A lone phenylalanine is the only aromatic side chain in this site on the anti-sigma factor antagonist from Mycobacteriaceae. It lies beside a strip of aliphatic residues, mostly on helices, with serines and arginines around the edges. The binder was a helical minibinder of 90 residues. The structures were all modeled, so every effect on binding described here is a prediction and not a measurement.

Target sequence: MKLTLSVHSSAHAARVRVVGDLDYGTAGLLVDTVSELLRDKGTLRDLHLDFTELAFCDSAGLSSLVRIHQRASAAGMHLHLDHRTPQLDRVLNITGLLEFLTTRPSAQESAESGASAESGESDIG

Starting binder: MSDVEKAEKLVEEVEELAEKAEELVEKGEADKVVEELRRQADELLMEAIDIAYRYDDDPDREELSSLFRDFGSKFIKVHRYIEELEEMSQ

In silico complex, binder last:
Amino acid sequence: MKLTLSVHSSAHAARVRVVGDLDYGTAGLLVDTVSELLRDKGTLRDLHLDFTELAFCDSAGLSSLVRIHQRASAAGMHLHLDHRTPQLDRVLNITGLLEFLTTRPSAQESAESGASAESGESDIG
Amino acid sequence: MSDVEKAEKLVEEVEELAEKAEELVEKGEADKVVEELRRQADELLMEAIDIAYRYDDDPDREELSSLFRDFGSKFIKVHRYIEELEEMSQ
Repeated sequence: MKLTLSVHSSAHAARVRVVGDLDYGTAGLLVDTVSELLRDKGTLRDLHLDFTELAFCDSAGLSSLVRIHQRASAAGMHLHLDHRTPQLDRVLNITGLLEFLTTRPSAQESAESGASAESGESDIG
Repeated sequence: MSDVEKAEKLVEEVEELAEKAEELVEKGEADKVVEELRRQADELLMEAIDIAYRYDDDPDREELSSLFRDFGSKFIKVHRYIEELEEMSQ
């Protein structure tokens, strides 16, 4: 169980590269790192989590992304889940979390009720 | 129990957990419960993942997809209340 985080900040955005395993033993490190960024960088508008080198993510990992999204939203930031692996995309989608985690909280409320509510758009059934 | 019945039960259980968390917020009883609520939510998500990996091949996959969307929405409510409880305990 290893997780390495690299943080790069600019005036209005921060990027956290997430390398390795995001699981019950490591998820706390990610949450703590993001929470510190949210406290220390009050001018940030965008927070990017870069999953290019994510190797593994379990239920604790997914729960940590939900926690991060809520904290970023409370701080008025837009969370971006960049370069999600096919495995991460799949588990977020099949658990019903993908849409929540990839949309802006206020702007997407109307789009979600209008565009995705009908499900009939999904012919794949 | 079929996968649909298991998913329906998970939706009910996560809804019950969200209601429990909401009541604790309203009562202001944050101290002792945040980590237990997280543990319970994680367990429900782990069970949901286990079922959800099978549903692409399931003849009921559209119903399962709808149930897991409902699960996700309620799971997010659980975490919203947990964050509120955590703020109270600080």

The binder's second helix lay against target S59, L62, S63 and the stretch from R90 to T95, while its third covered V66, Q70, R71, L97 and F100. Each step was built on the current lead, initially the starting design, and compared with it. Substitutions are always in the binder, and the residues they contact are the target's.

Step 1 was R38Y/D42N/H79Y. R38 had rested on target R67, close to the like charges of R67 and R71; D42 had hydrogen-bonded to S63, and H79 had lain against V66 and R67. Predicted affinity fell, and the substitutions were dropped. Y38 hydrogen-bonded to R67, N42 kept the bond to S63, and Y79 added another to S63. These plausible contacts do not explain the loss.

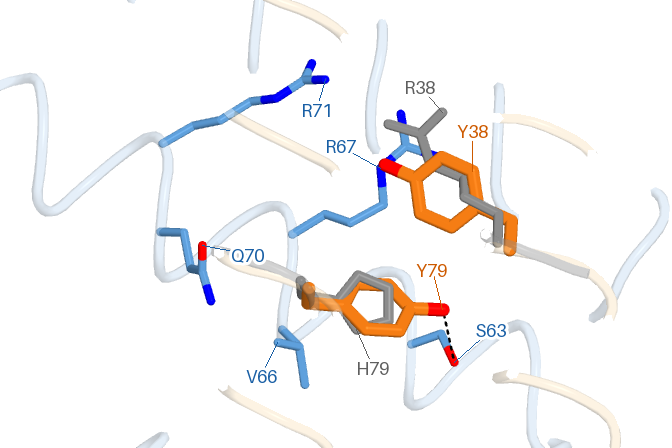
H79Y and R38Y near target S63, V66, R67 and R71, with old side chains gray, new ones orange and target residues blue. Dashes in these pictures mark polar contacts in a single prediction; the discussion ignores those that don't recur across predictions.

Step 2 tested R38F alone, at the arginine facing target R67 and R71. Predicted binding was essentially unchanged, and the lead stayed. F38 still leaned on R67, which gained a salt bridge from binder E86. The like-charge pairing had apparently cost little.

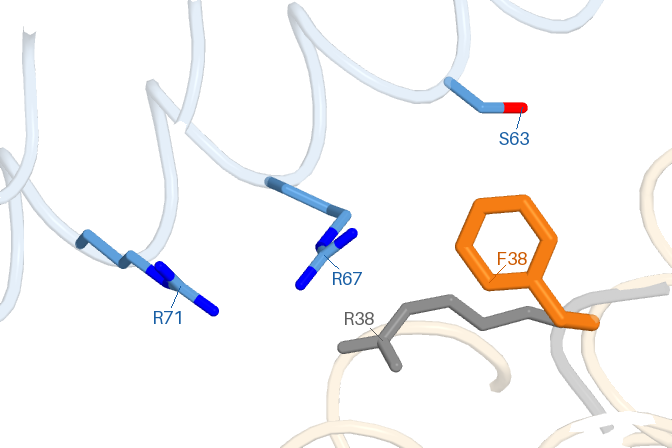
R38F beside target S63, R67 and R71.

Step 3 combined V14T/D42N/Y55I/G72A. V14 had no steady target contact, D42 bonded to S63, Y55 sat on I94 from a loop, and G72 only grazed T95, G96 and L97. Predicted binding improved, making this the current lead. T14 stayed off the interface, and N42 and I55 kept their predecessors' partners, while A72 settled against G96, L97 and F100. Binder L45 lost T95, and binder Y53 lost V91. A methyl group that fills a gap and steadies a helix is an attractive explanation, but no variant isolated it.

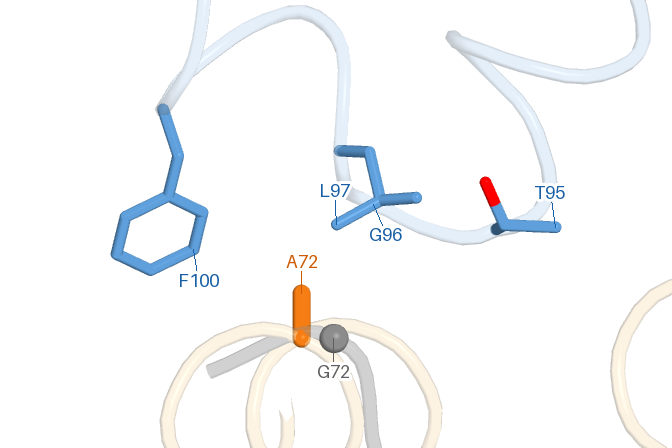
G72A next to target T95, G96, L97 and F100.

In step 4, N42F/A52Y/R69H/A72Y, the old residues were N42 on target S63, A52 on I94, R69 brushing E99 and F100, and A72 on G96, L97 and F100. Predicted affinity fell sharply. No reliable complex emerged, so new contacts could not be read. Three large rings replacing compact side chains may have crowded the interface.

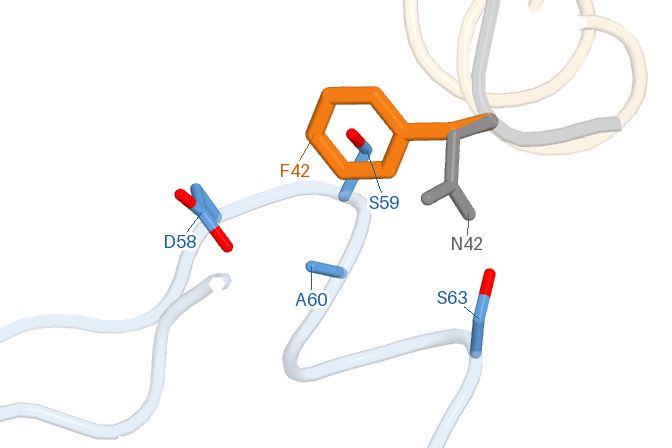
N42F overlaid on the lead's pose, with target D58, S59, A60 and S63.

Step 5 made the single substitution H79L, at a histidine that lay against target V66. The variant was expected to be a much weaker binder. The pose shifted, taking L79 to Q70 and F100. Binder A72 lost L97, and binder I76 lost V66 and its backbone hydrogen bond to Q70. Histidine's compact, polar ring probably helped hold the third helix in register.

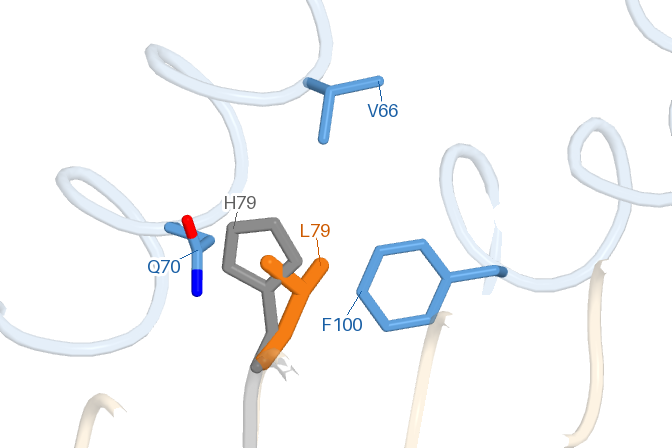
H79L with target V66, Q70 and F100, the old binder superimposed on the new pose.

Step 6, R38Y/N42D/H79K, replaced the residues touching target R67, S63 and V66, respectively. Predicted binding was greatly reduced. The binder again shifted: Y38 stayed on R67, D42 scarcely reached S63, and K79 moved to Q70. The resemblance to step 5 suggests that losing the histidine contributed, though the other substitutions may have too.

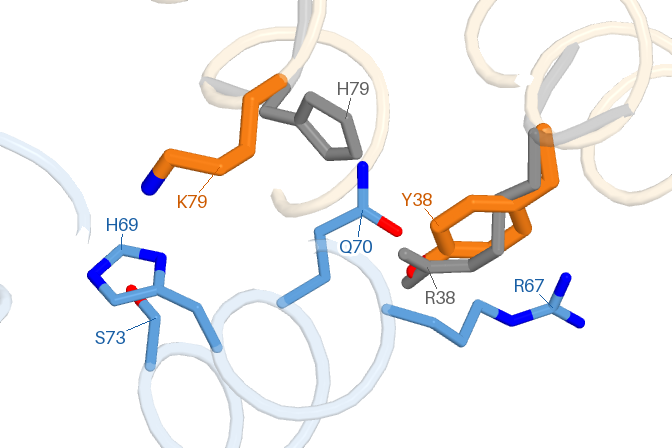
H79K and R38Y with target R67, H69, Q70 and S73, the old binder superimposed on the new pose.

Step 7 introduced F75M/I76E/E86R. F75 and I76 had shared target V66, I76 also met F100 and Q70, and E86 formed a salt bridge with R71. Predicted affinity dropped steeply, and the complex could not be placed with confidence. A carboxylate on a hydrophobic patch and an arginine facing another arginine were both likely liabilities.

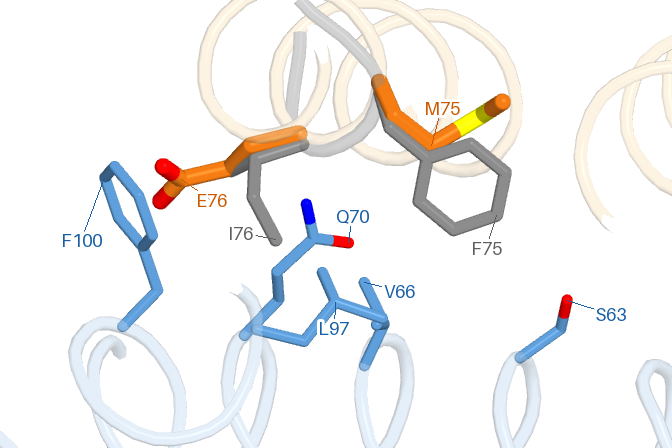
I76E and F75M overlaid on the lead's pose, near target V66, Q70, L97 and F100.

For step 8, F68H/I76Y/E83L, the starting contacts were F68 with target T95, I76 with V66, Q70 and F100, and E83 in salt bridges to R67 and R71. A far weaker binder was predicted. H68 kept T95, and Y76 kept the isoleucine's partners while adding a hydrogen bond to target H69. L83 touched Q70 and R71 but could not pair with a charge. The lost salt bridges may have outweighed the added contacts.

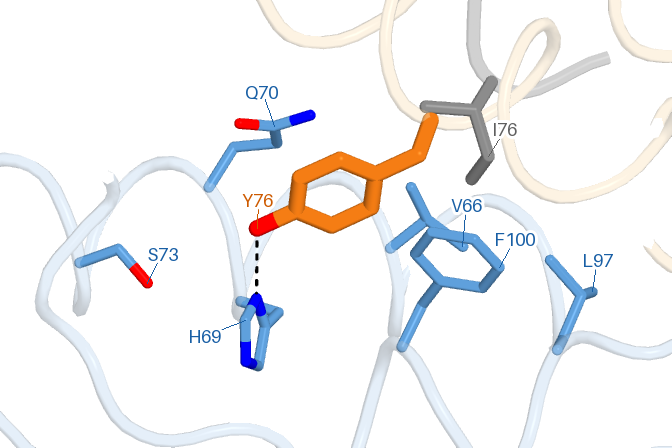
I76Y among target V66, H69, Q70 and F100.

Step 9 was L45W/R80T/E83Q. L45 had nestled against target S59 and L62, R80 had skimmed Q70, and E83 had paired with R67 and R71. Predicted binding was severely reduced, with no trustworthy pose to inspect. Tryptophan may have been too large for the leucine's place, and glutamine removed the charge that complemented the arginines.

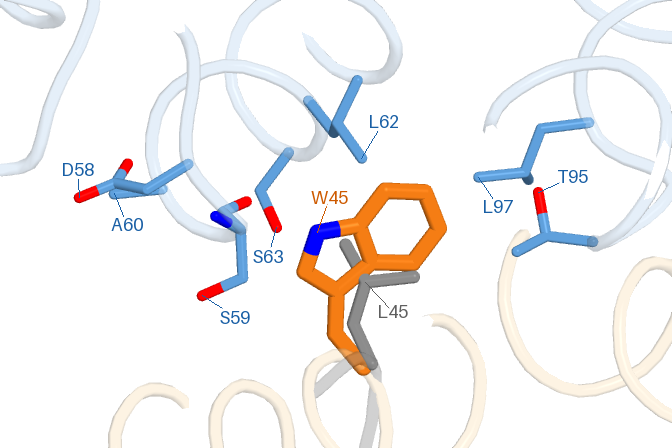
L45W overlaid on the lead's pose, near target S59, L62, S63 and L97.

Step 10 tried M46S, at a methionine in only glancing contact with target S59. Predicted affinity rose, and the variant became the current lead. S46 hardly touched S59 either, but neighboring binder L45 now reached L97. A polar residue may suit this edge better than a largely unused hydrophobic one, although the contacts say little about why.

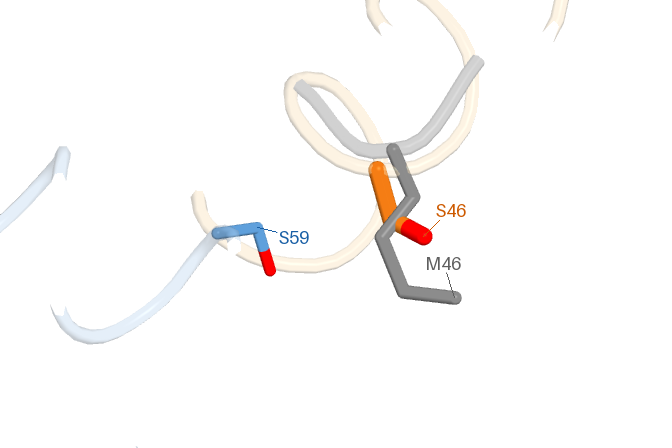
M46S beside target S59.

Step 11 made F75W, where the phenylalanine rested on target V66. Predicted affinity fell a long way. W75 reached S63, V66 and L97, but binder N42 lost A60, A72 lost L97 and I76 lost V66. The larger ring seems to have gained its contacts by propping its neighbors away from the surface.

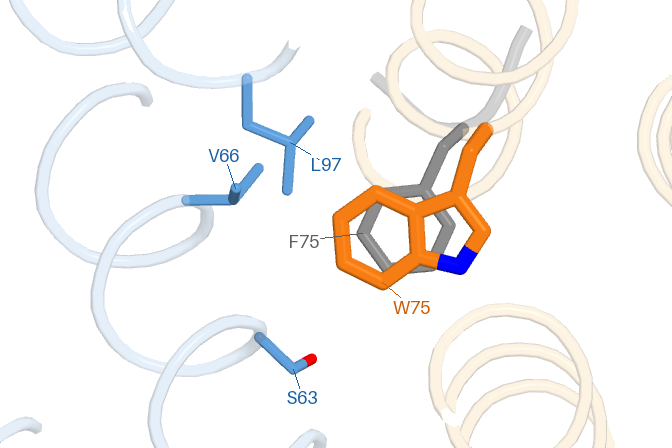
F75W against target S63, V66 and L97.

Step 12, I49D, replaced an isoleucine lodged among target S59, L62 and V91. The design was expected to bind much more weakly. It adopted a different pose, in which D49 formed a salt bridge with R90 and touched V91 but had left S59 and L62. Burying a carboxylate is costly, and the salt bridge apparently could not repay the lost hydrophobic fit.

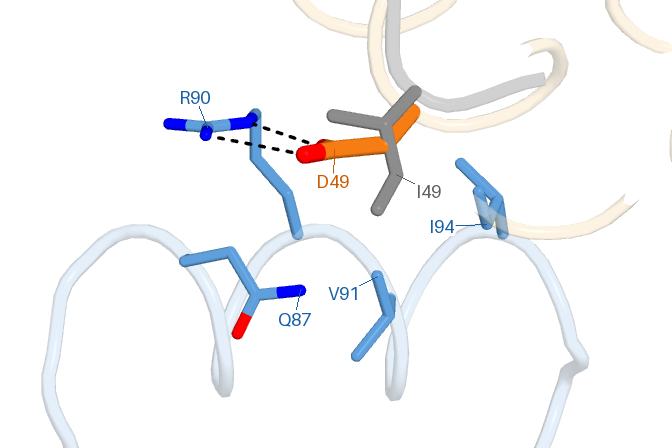
I49D with target Q87, R90, V91 and I94, the old binder superimposed on the new pose.

Step 13 brought S46Q/A52V/Y53N. S46 had been just within reach of target S59, A52 had touched I94, and Y53 had spread over R90, V91 and I94. Predicted binding improved, and all three were carried into a new lead. Q46 remained peripheral and N53 made no steady contact, but V52 covered V91 and I94 and made a backbone hydrogen bond to R90. Binder F68 gained I94, while binder L45 lost L97. Valine plausibly took over the tyrosine's job, though the substitutions were not tested separately.

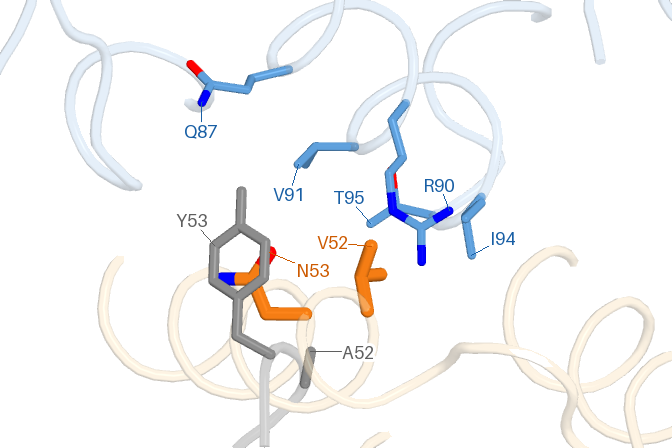
A52V and Y53N near target R90, V91, I94 and T95.

Step 14 combined N42E/F68L/A72L/E86R. N42 had hydrogen-bonded to target S59 and S63 and touched A60, F68 had covered I94 and T95, A72 had met G96 and L97, and E86 had paired with R71. Predicted affinity fell. E42 lost the S63 bond, L68 fell almost out of contact, and R86 set like charge against R71. L72 kept the alanine's partners, but binder F75 and I76 both left V66, perhaps because the extra bulk lifted their helix.

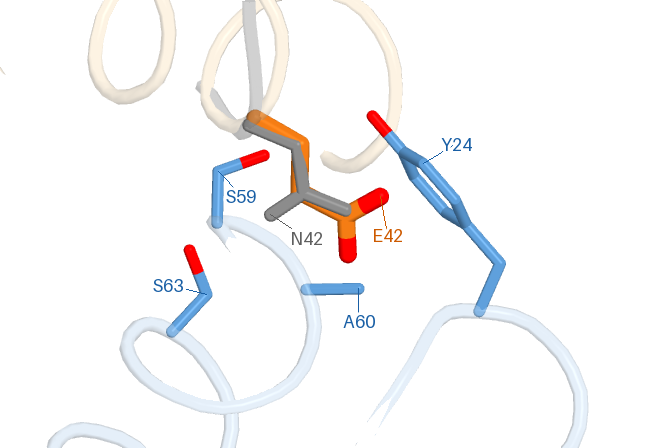
N42E near target Y24, S59, A60 and S63.

In step 15, Q46D/F75H/H79L, the old residues were Q46 at the fringe of target S59, F75 on V66 and L97, and H79 on S63 and V66. Predicted binding was strongly reduced. D46 gained a hydrogen bond to S59 and L79 held V66, but H75 merely brushed S63. Binder V52, F68 and A72 also lost contacts. Uncovering the hydrophobic center probably mattered, and H79L had already fared badly alone.

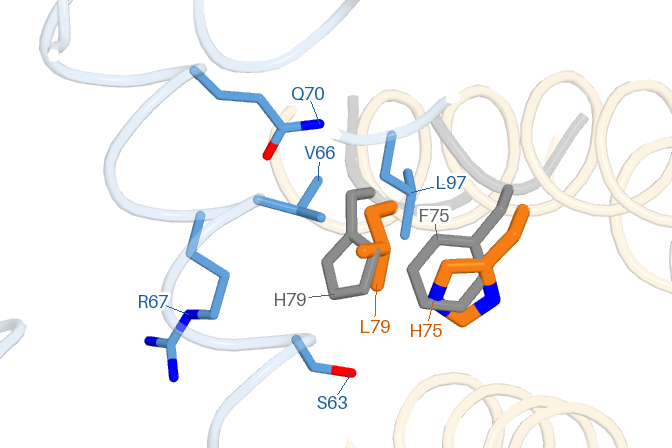
H79L and F75H near target S63, V66, R67 and L97.

Step 16 was L45F/V52S/A72R/I76Q. L45 had touched target S59 and L62; V52, R90 through V91 and I94; A72, G96 and L97; and I76, V66, Q70, L97 and F100. The variant was expected to be a far weaker binder, and its placement was too uncertain to give contacts. Three nonpolar positions had turned polar or charged at once, which likely spoiled the fit to the hydrophobic strip.

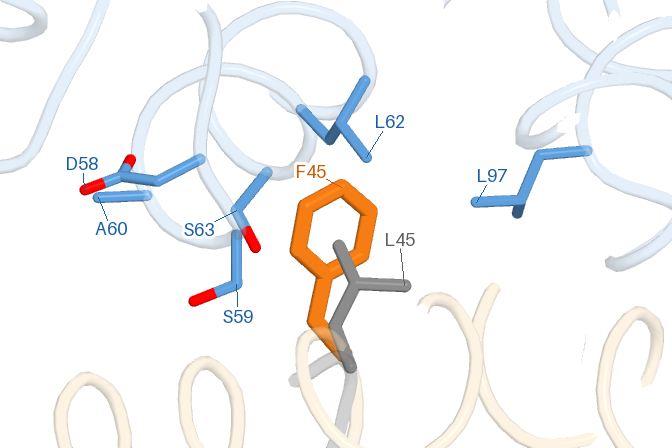
L45F overlaid on the lead's pose, near target S59, L62, S63 and L97.

Step 17 introduced R38E/L45Y/F68L/I76M, replacing R38 on target R67, L45 on S59 and L62, F68 on I94 and T95, and I76 on V66, Q70, L97 and F100. Predicted affinity fell markedly. E38 made a salt bridge with R67 and Y45 extended to V91 and L97, but L68 again nearly lost its partners, M76 lacked the backbone bond to Q70, and binder A72 left G96. Every aromatic tried at 45 belonged to a much poorer design, suggesting limited room, although none was tested alone.

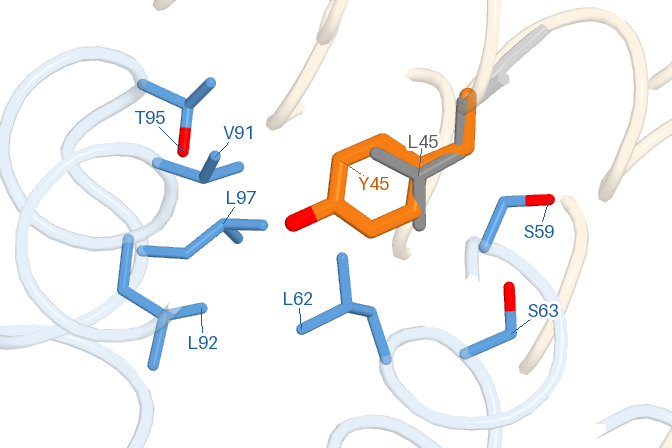
L45Y among target S59, L62, V91 and L97.

Step 18 made R38K/L45G/R80L, where R38 leaned on target R67, L45 met S59 and L62, and R80 grazed Q70. Predicted binding was reduced. K38 kept a positive charge near R67, L80 remained marginal, and G45 was left with only a faint touch on S59. Binder Q46 and H79 gained hydrogen bonds, but I49, A72 and I76 lost L62, G96 and V66, respectively. Removing the leucine probably left a hollow that the polar contacts could not offset.

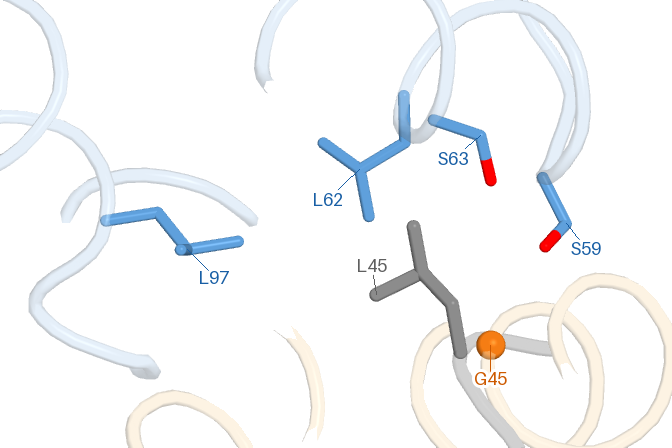
L45G near target S59, L62, S63 and L97.

The best design was therefore the lead from step 13, carrying V14T/D42N/M46Q/A52V/Y53N/Y55I/G72A. It had a confidently modeled interface and was expected to be a much stronger binder than the starting design.

Final binder: MSDVEKAEKLVEETEELAEKAEELVEKGEADKVVEELRRQANELLQEAIDIVNRIDDDPDREELSSLFRDFASKFIKVHRYIEELEEMSQ

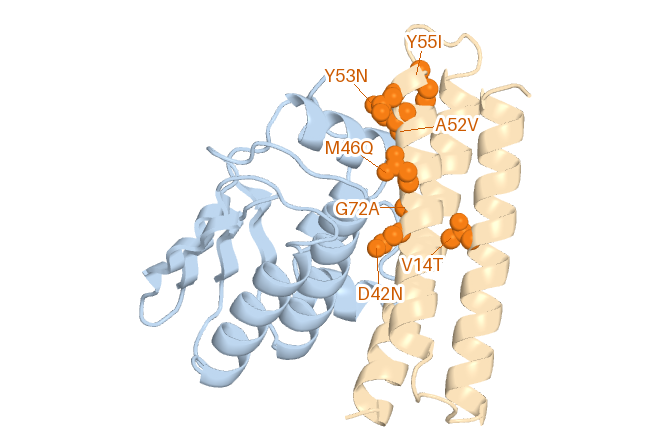
The final complex, with the target pale blue, the binder pale orange and side chains that differ from the start as orange spheres.

For this target, the predictions favor close-fitting nonpolar side chains along the hydrophobic strip. Binder L45 and I49 cover target S59 and L62, while V52, I55 and F68 gather around I94. A small residue such as alanine at 72 sits against G96 and L97, and F75 and I76 cover V66 and L97, with I76 reaching F100. Single substitutions give the firmest support for keeping I49, F75 and H79; the other core preferences are inferred from combinations.

Around the edge, the models favor asparagine at binder position 42 for target S59 and S63, histidine at 79 for S63 and V66, a neutral polar residue at 46, and glutamates at 83 and 86 facing R71. Position 38 accepted phenylalanine as readily as arginine. They argue against charges in the hydrophobic strip, larger side chains at 45, 72 and 75, emptying position 45, and giving up the acidic pair. An added hydrogen bond or salt bridge did not rescue predicted binding in designs where the core lost its fit.